Side-chain changes in a minibinder against a HEPN domain-containing protein

The target, a HEPN domain-containing protein or one domain of it: MIISQKTIEKLRELINEETEYRSGSKLVAFFNQYGFRDVYGNGFPSRWIYTEEKIRALNGKPELDRCIKDVFAPVNFIGRFSELDSFIADFNQYLCFDGWNVIRKGREITFSKATGVDIDKEKEKERIVNNTEAEFLNAEFTDISIESLPIDNYVLPYIAARISEIKTCLSAKAALSVIFLSGSTLEGVLLGLAQNNPAMYNQAKSAPRDNKTGKIRPFHEWTLSNLIDVSCEVGFLREDVKKFSHSLRDFRNYIHPFQQMSEHFSPDENTAKICFQVLKAALFQITQNKKR

The starting binder, 77 residues long: SKEQIKASLAKVFRIIRKSKSPIDEKLMELKNLRNFVRAYRKQYKDSDNKEFKRFLRRLDRRLKRLIKEAKKERKAQ

This is the structural model for those sequences.
Amino acid sequence: MIISQKTIEKLRELINEETEYRSGSKLVAFFNQYGFRDVYGNGFPSRWIYTEEKIRALNGKPELDRCIKDVFAPVNFIGRFSELDSFIADFNQYLCFDGWNVIRKGREITFSKATGVDIDKEKEKERIVNNTEAEFLNAEFTDISIESLPIDNYVLPYIAARISEIKTCLSAKAALSVIFLSGSTLEGVLLGLAQNNPAMYNQAKSAPRDNKTGKIRPFHEWTLSNLIDVSCEVGFLREDVKKFSHSLRDFRNYIHPFQQMSEHFSPDENTAKICFQVLKAALFQITQNKKR
Amino acid sequence: SKEQIKASLAKVFRIIRKSKSPIDEKLMELKNLRNFVRAYRKQYKDSDNKEFKRFLRRLDRRLKRLIKEAKKERKAQ
């Protein structure tokens, strides 16, 4: 298949970091199975440059199809199969514009032809999302009633302390601390929701299962991605906040690309403010949706 | 900058260590911070800043130990 630059960049992220960390030597070994004869050593470029060049060299060849199948090979996800389907769905957001989808059927990874992207439909979705984003970013969130959160009272002092600490860090311009604490506090609230609504969360279609037993994983093994997806499925989060909450999910994706895609850009005060706004919006939606 | 990263990681670590969080929340926070530190270790693996790399390595080891201790505490409850 032939993939666009945006899909190349996403596949690079999956190979280097998101599915697993691959060191420079591991990347050489990984790509050599597709006909390269590289040796890891002196003069090795960055992992990001190396992987992007290899994907471009495979683009339009049968070896690219095998490479993608190997990235999503179920055997690599033993003990974390719920993450596999999330990675596939995330990749398909880009790959569908190239006319393809990755499909998992049991142990098989295959491709299906995408029926094309309806640009007029996507424009309308973006217009709706952008209007909601403008409302979201410009919204003056008043004091969040933490006592209104449908979580155990035992957890509430922890959430309150973290919100106070985020405000302090934001005033001190400690952007990285704000980003970490915002994501960690969101995860803590969503974990508290799951623990307070176990039947609802365990019965969700998106709930992660242990591949060996088929049983739902205990909540302390749920990833932030699992918690966001199930919280949206069960009605605590709307799709708009789900999308922004996933932007916080993987701090490695925001911080890690700075060497390659945004070398002159580091996490700054604006990024920190956005992360805190996402947390506040999520808490607000949870308090509004607790009756449902 | 590396100095800002070091200061931020140390601040977050102190916040987590000093808080009286429920054990599941504490374990979640420790695991998240360790993932963050490990991402920085990977990003700066080839840096010539020995002090920064040593800081990250030492913090990773401390978090690993604290995660083990928190898992034992949870199991005892």

The site is mostly helical. Target Leu176, Phe180 and Ile255 form a hydrophobic patch that meets Val12 from the binder's first helix and Leu33 and Phe36 from its second. Further along, target Tyr158, Arg162 and Glu187 offer polar partners to the second helix and the loop before it.

All structures and outcomes here are computed, with each change judged from a predicted interface and nothing measured. Every step begins from the template, the best design so far.

1. Changing tyrosine 40 to aspartate makes a far poorer predicted binder. Tyr40, in the binder's second helix, only grazes target Leu176 and Ile255, yet the variant cannot be placed reliably. Such light contacts hardly explain the loss, so the cost may lie in bringing a charge next to the hydrophobic patch.

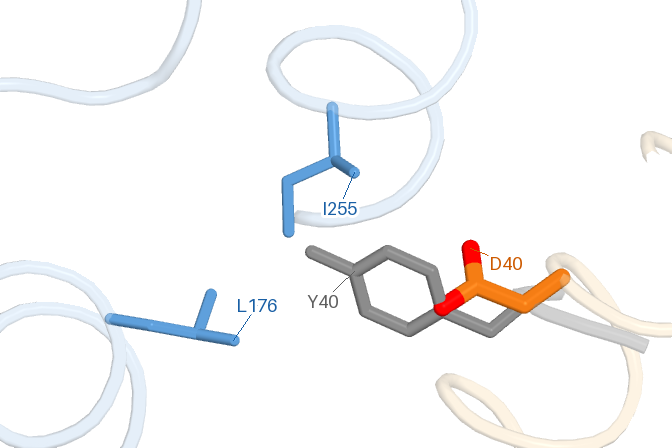
Tyrosine 40 to aspartate, overlaid on the template's pose, with the old side chain gray, the new one orange, and target Leu176 and Ile255 blue. These views use one predicted model apiece and draw its polar contacts as dashes; the description keeps to bonds found in a majority of the models.

2. With isoleucine 5 to methionine and lysine 42 to glutamate, the design ranks worse. Neither original residue has a steady partner on the target. Met5, in the binder's first helix, now brushes target Leu176, while Glu42 in its second stays unengaged. The contacts do not explain the decline.

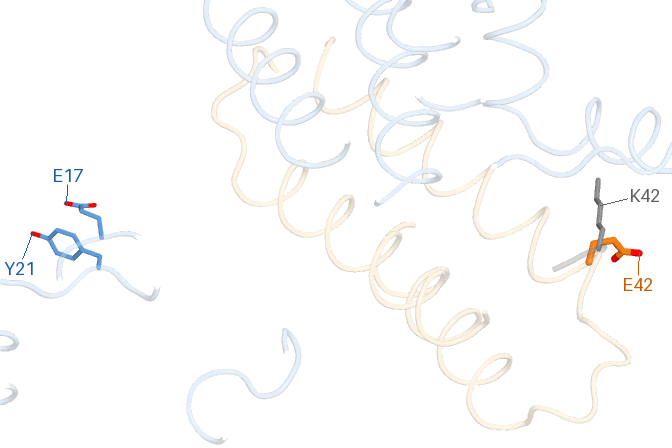
Lysine 42 to glutamate, with target Glu17 and Tyr21.

3. Asparagine 32 to isoleucine is predicted to be strongly deleterious. From the binder's second helix, Asn32 lies against target Phe180 and hydrogen-bonds to Glu187. Isoleucine gives no trustworthy binding mode, plausibly because its branched hydrocarbon side chain has no donor for that carboxylate.

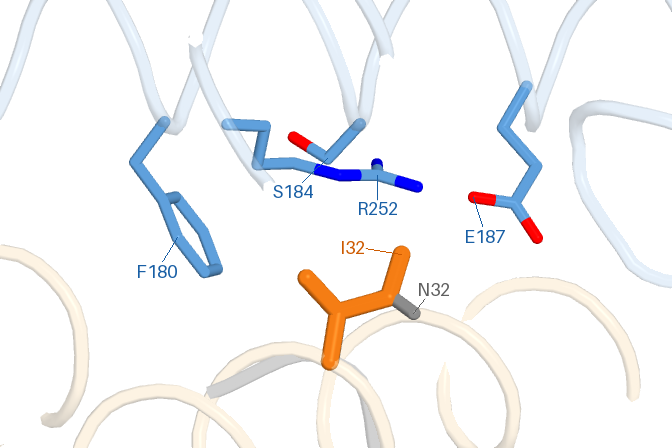
Asparagine 32 to isoleucine, among target Phe180, Ser184, Glu187 and Arg252.

4. On changing glutamate 29 to glutamine, predicted affinity decreases sharply. Binder Glu29, also in the second helix, rests on target Tyr158, hydrogen-bonds to it, and forms a salt bridge with Arg162. Glutamine keeps nearly the same shape, yet the complex becomes uncertain, which suggests that the negative charge matters.

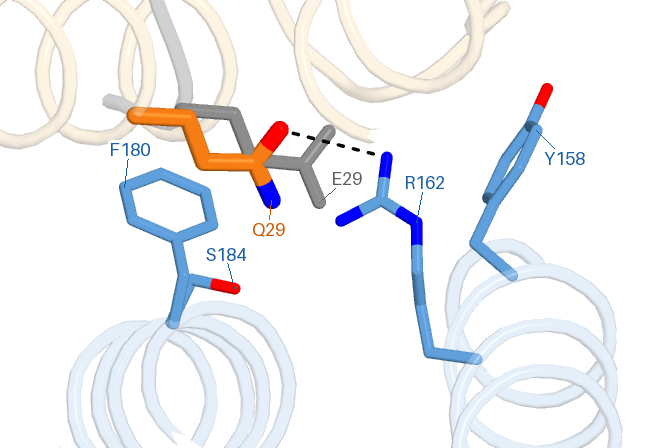
Glutamate 29 to glutamine, with target Tyr158, Arg162, Phe180 and Ser184.

5. Leucine 33 to lysine, together with phenylalanine 36 to tyrosine, ranks far worse. Both original residues cover target Phe180, and binder Phe36 also reaches target Leu176 and Ile255. The variant has no well-defined placement. An amine and a hydroxyl probably suit this greasy surface poorly, though their effects cannot be separated.

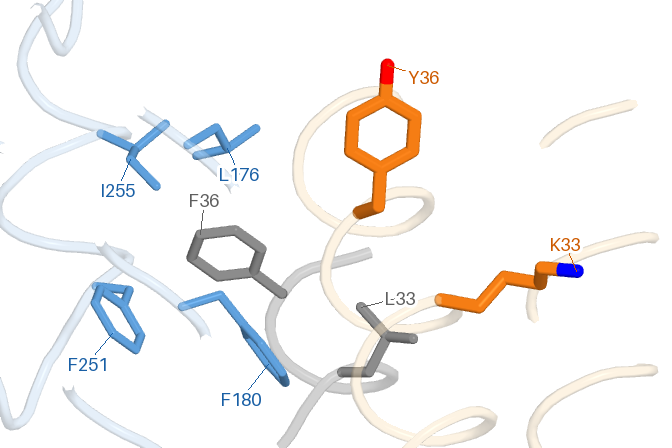
Leucine 33 to lysine and phenylalanine 36 to tyrosine, overlaid on the template's pose near target Leu176, Phe180 and Ile255.

6. Serine 21 to alanine with glutamate 29 to glycine gives a much poorer predicted binder. Binder Ser21, in the loop, and Glu29 both touch target Tyr158 in the template, whereas the variant finds no convincing position. Glycine removes the partner for target Arg162 and tends to weaken helices. Step 4 makes it the likelier cause, but the alanine is not tested alone.

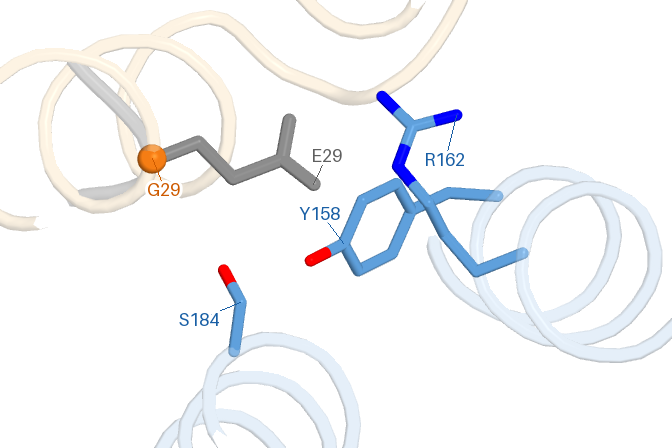
Glutamate 29 to glycine, overlaid on the template's pose beside target Tyr158, Arg162 and Ser184.

7. Serine 8 to tyrosine and asparagine 32 to tyrosine are jointly predicted to be very deleterious. In the template, Ser8 of the binder's first helix sits against target Leu176, and binder Asn32 bonds to target Glu187. With two tyrosines, the binder's position is unresolved. Either ring might crowd the interface or misplace its hydroxyl.

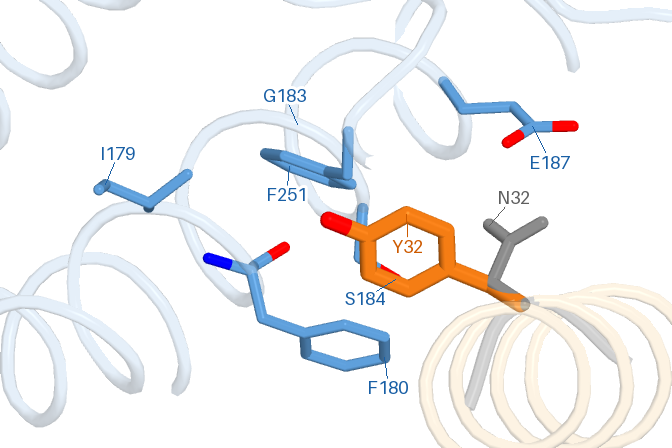
Asparagine 32 to tyrosine, overlaid on the template's pose among target Phe180, Gly183, Ser184 and Glu187.

8. With glutamate 25 to phenylalanine and asparagine 32 to tryptophan, predicted affinity increases. Phe25, early in the binder's second helix, meets target Tyr158 and Gly188 as the glutamate does, but a nonpolar ring probably suits that surface better. Binder Trp32 keeps the contact with target Phe180 and the hydrogen bond to Glu187, and extends to Gly183, Ser184, Leu224 and Arg252. The binder shifts, and its Lys11 gains a salt bridge with target Glu165. This step alone cannot divide the credit, and both changes enter the template.

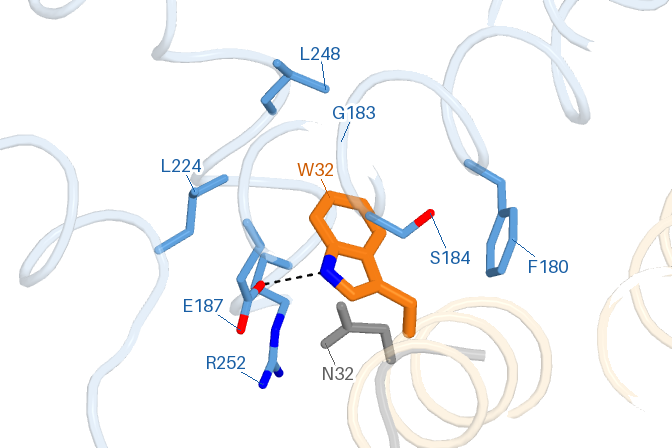
Asparagine 32 to tryptophan, with target Phe180, Gly183, Ser184, Glu187, Leu224 and Arg252.

9. Glutamate 29 to leucine ranks far worse, and the complex is no longer reliably modelled. Leucine could in principle lie against target Tyr158, but it can replace neither the glutamate's hydrogen bond to that residue nor its salt bridge with Arg162. Hydrophobic bulk appears to be no substitute for the carboxylate.

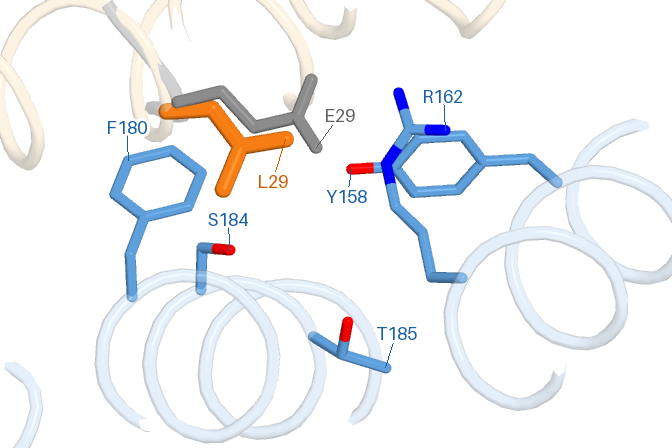
Glutamate 29 to leucine, overlaid on the template's pose near target Tyr158, Arg162 and Ser184.

10. Leucine 33 to tyrosine makes a far poorer predicted binder. Both side chains contact target Phe180, while binder Trp32 loses touch with target Arg252. That modest difference does not account for the size of the drop; perhaps the larger, more polar ring fits badly in the leucine's space.

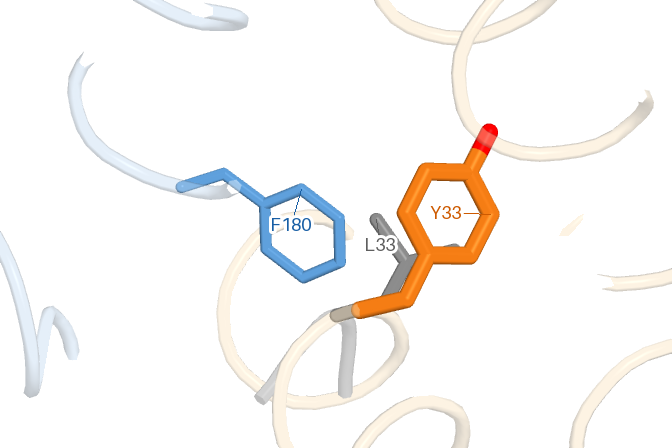
Leucine 33 to tyrosine, beside target Phe180.

11. Returning tryptophan 32 to asparagine is predicted to be neutral. Asparagine gives up the indole's broad packing but hydrogen-bonds to target Ser184 and Glu187. Binder Ser8 gains a backbone hydrogen bond with target Ser177, and binder Lys11 loses its salt bridge. Since this variant differs from the start only by Phe25, the phenylalanine probably supplies most of the gain in step 8. The template keeps Trp32.

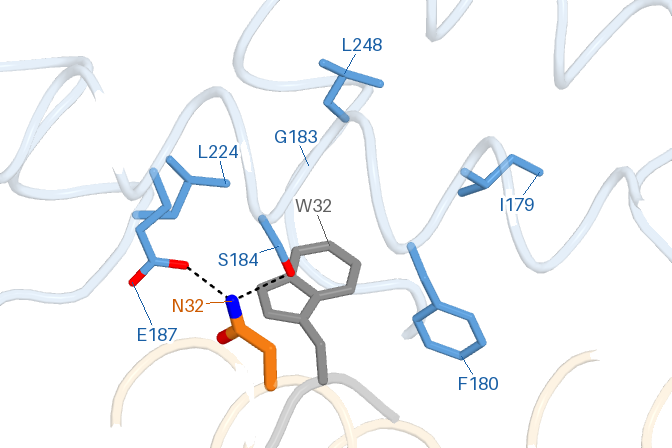
Tryptophan 32 to asparagine, among target Phe180, Ser184, Glu187 and Leu224.

12. Serine 21 to valine with tyrosine 40 to tryptophan ranks about the same. Valine leans on target Tyr158 as serine does. Binder Tyr40 by now lies against target Leu176 and Phe265, whereas tryptophan only skims Ile255. New contacts from binder Ile5 to target Leu176 and from binder Phe25 to target Gly192 may compensate. Neither change is kept.

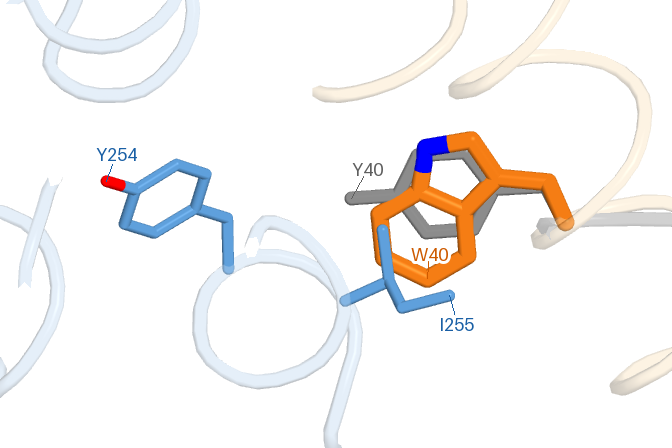
Tyrosine 40 to tryptophan, with the template overlaid on the variant's pose near target Tyr254 and Ile255.

13. Serine 8 to glutamine gives a better predicted binder. Where serine simply touches target Leu176, glutamine also reaches Ala174 and hydrogen-bonds to the backbone of Leu176 and Ser177, as well as to the Ser177 side chain. Its length apparently brings the amide within range of polar groups at the edge of the hydrophobic patch. Gln8 joins the template.

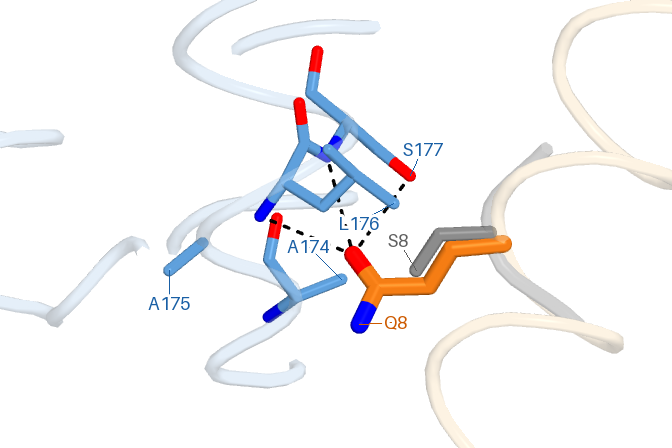
Serine 8 to glutamine, with target Ala174, Ala175, Leu176 and Ser177.

14. For lysine 20 to isoleucine, predicted affinity decreases steeply, and no dependable pose emerges. Lys20, in the binder's loop, makes a backbone hydrogen bond to target Tyr158, which isoleucine could also make in principle. Its branching may disturb the loop's conformation, or the lost charge may matter; the contacts do not settle it.

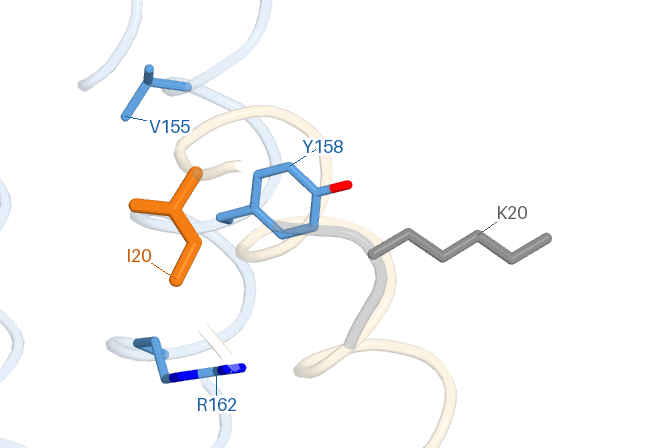
Lysine 20 to isoleucine, overlaid on the template's pose beside target Val155, Tyr158 and Arg162.

15. Lysine 31 to methionine leaves predicted affinity essentially unchanged. Lys31, in the binder's second helix, makes only glancing contact with target His220, and methionine has no persistent partner. The position seems peripheral, and the lysine stays.

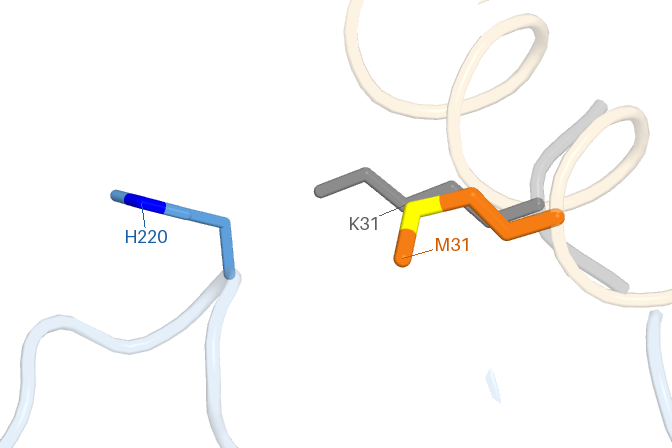
Lysine 31 to methionine, near target His220.

16. Methionine 28 to phenylalanine with glutamate 29 to aspartate ranks far worse. Binder Met28 lies on target Ser184 and Glu187, while the ring covers Glu187, Gly188 and Leu191. Aspartate keeps the salt bridge with target Arg162 and adds hydrogen bonds to Tyr158 and Ser184. Binder Ile15 also picks up target Leu181. However, binder Gln8, Lys11 and Ser19 lose polar links to target Ser177, Glu165 and Arg162, respectively. The bulkier ring or the shorter acid may improve the local fit at the expense of the first helix and loop. Neither is carried forward.

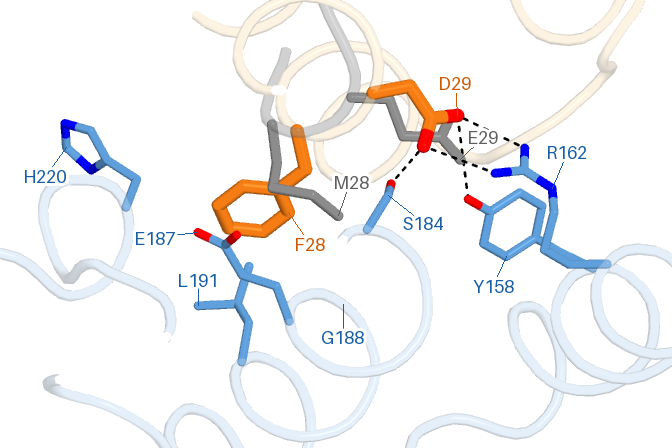
Methionine 28 to phenylalanine and glutamate 29 to aspartate, with target Tyr158, Arg162, Ser184, Glu187, Gly188 and Leu191.

The best design overall comes from step 13 and carries Gln8, Phe25 and Trp32. It ranks far better than the start, and its interface is confidently predicted.

Its sequence: SKEQIKAQLAKVFRIIRKSKSPIDFKLMELKWLRNFVRAYRKQYKDSDNKEFKRFLRRLDRRLKRLIKEAKKERKAQ

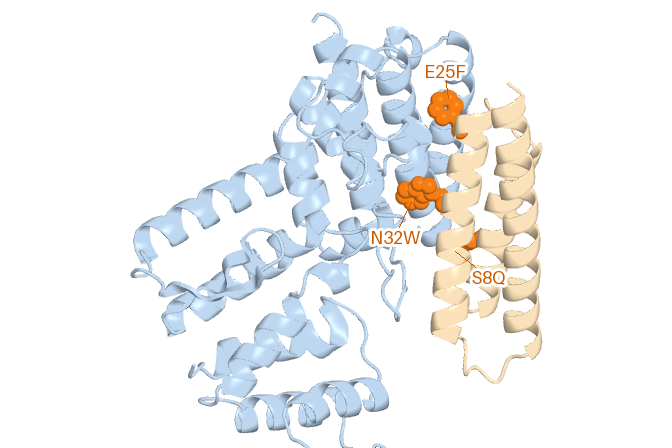
The final complex, with the target pale blue, the binder pale orange, and the side chains that differ from the start as orange spheres.

Against this target, the predictions favor a second helix that combines nonpolar packing with a few well-placed polar groups. Binder position 29 wants glutamate opposite target Arg162, and position 25 does better with phenylalanine, which ends up against target Val155, Gly188 and Leu191. At position 32, asparagine and tryptophan serve about equally, both donating a hydrogen bond to target Glu187. Binder Leu33, Phe36 and Tyr40 cover the patch around target Leu176, Phe180 and Phe265, while glutamine at position 8 ties the first helix to its polar edge. Position 31 seems to tolerate substitution.

The predictions disfavor removing the charge at binder position 29, and placing isoleucine at 20 or 32, tyrosine at 33 or aspartate at 40. Nor do extra local contacts guarantee higher predicted affinity, particularly when polar links elsewhere are lost along with them.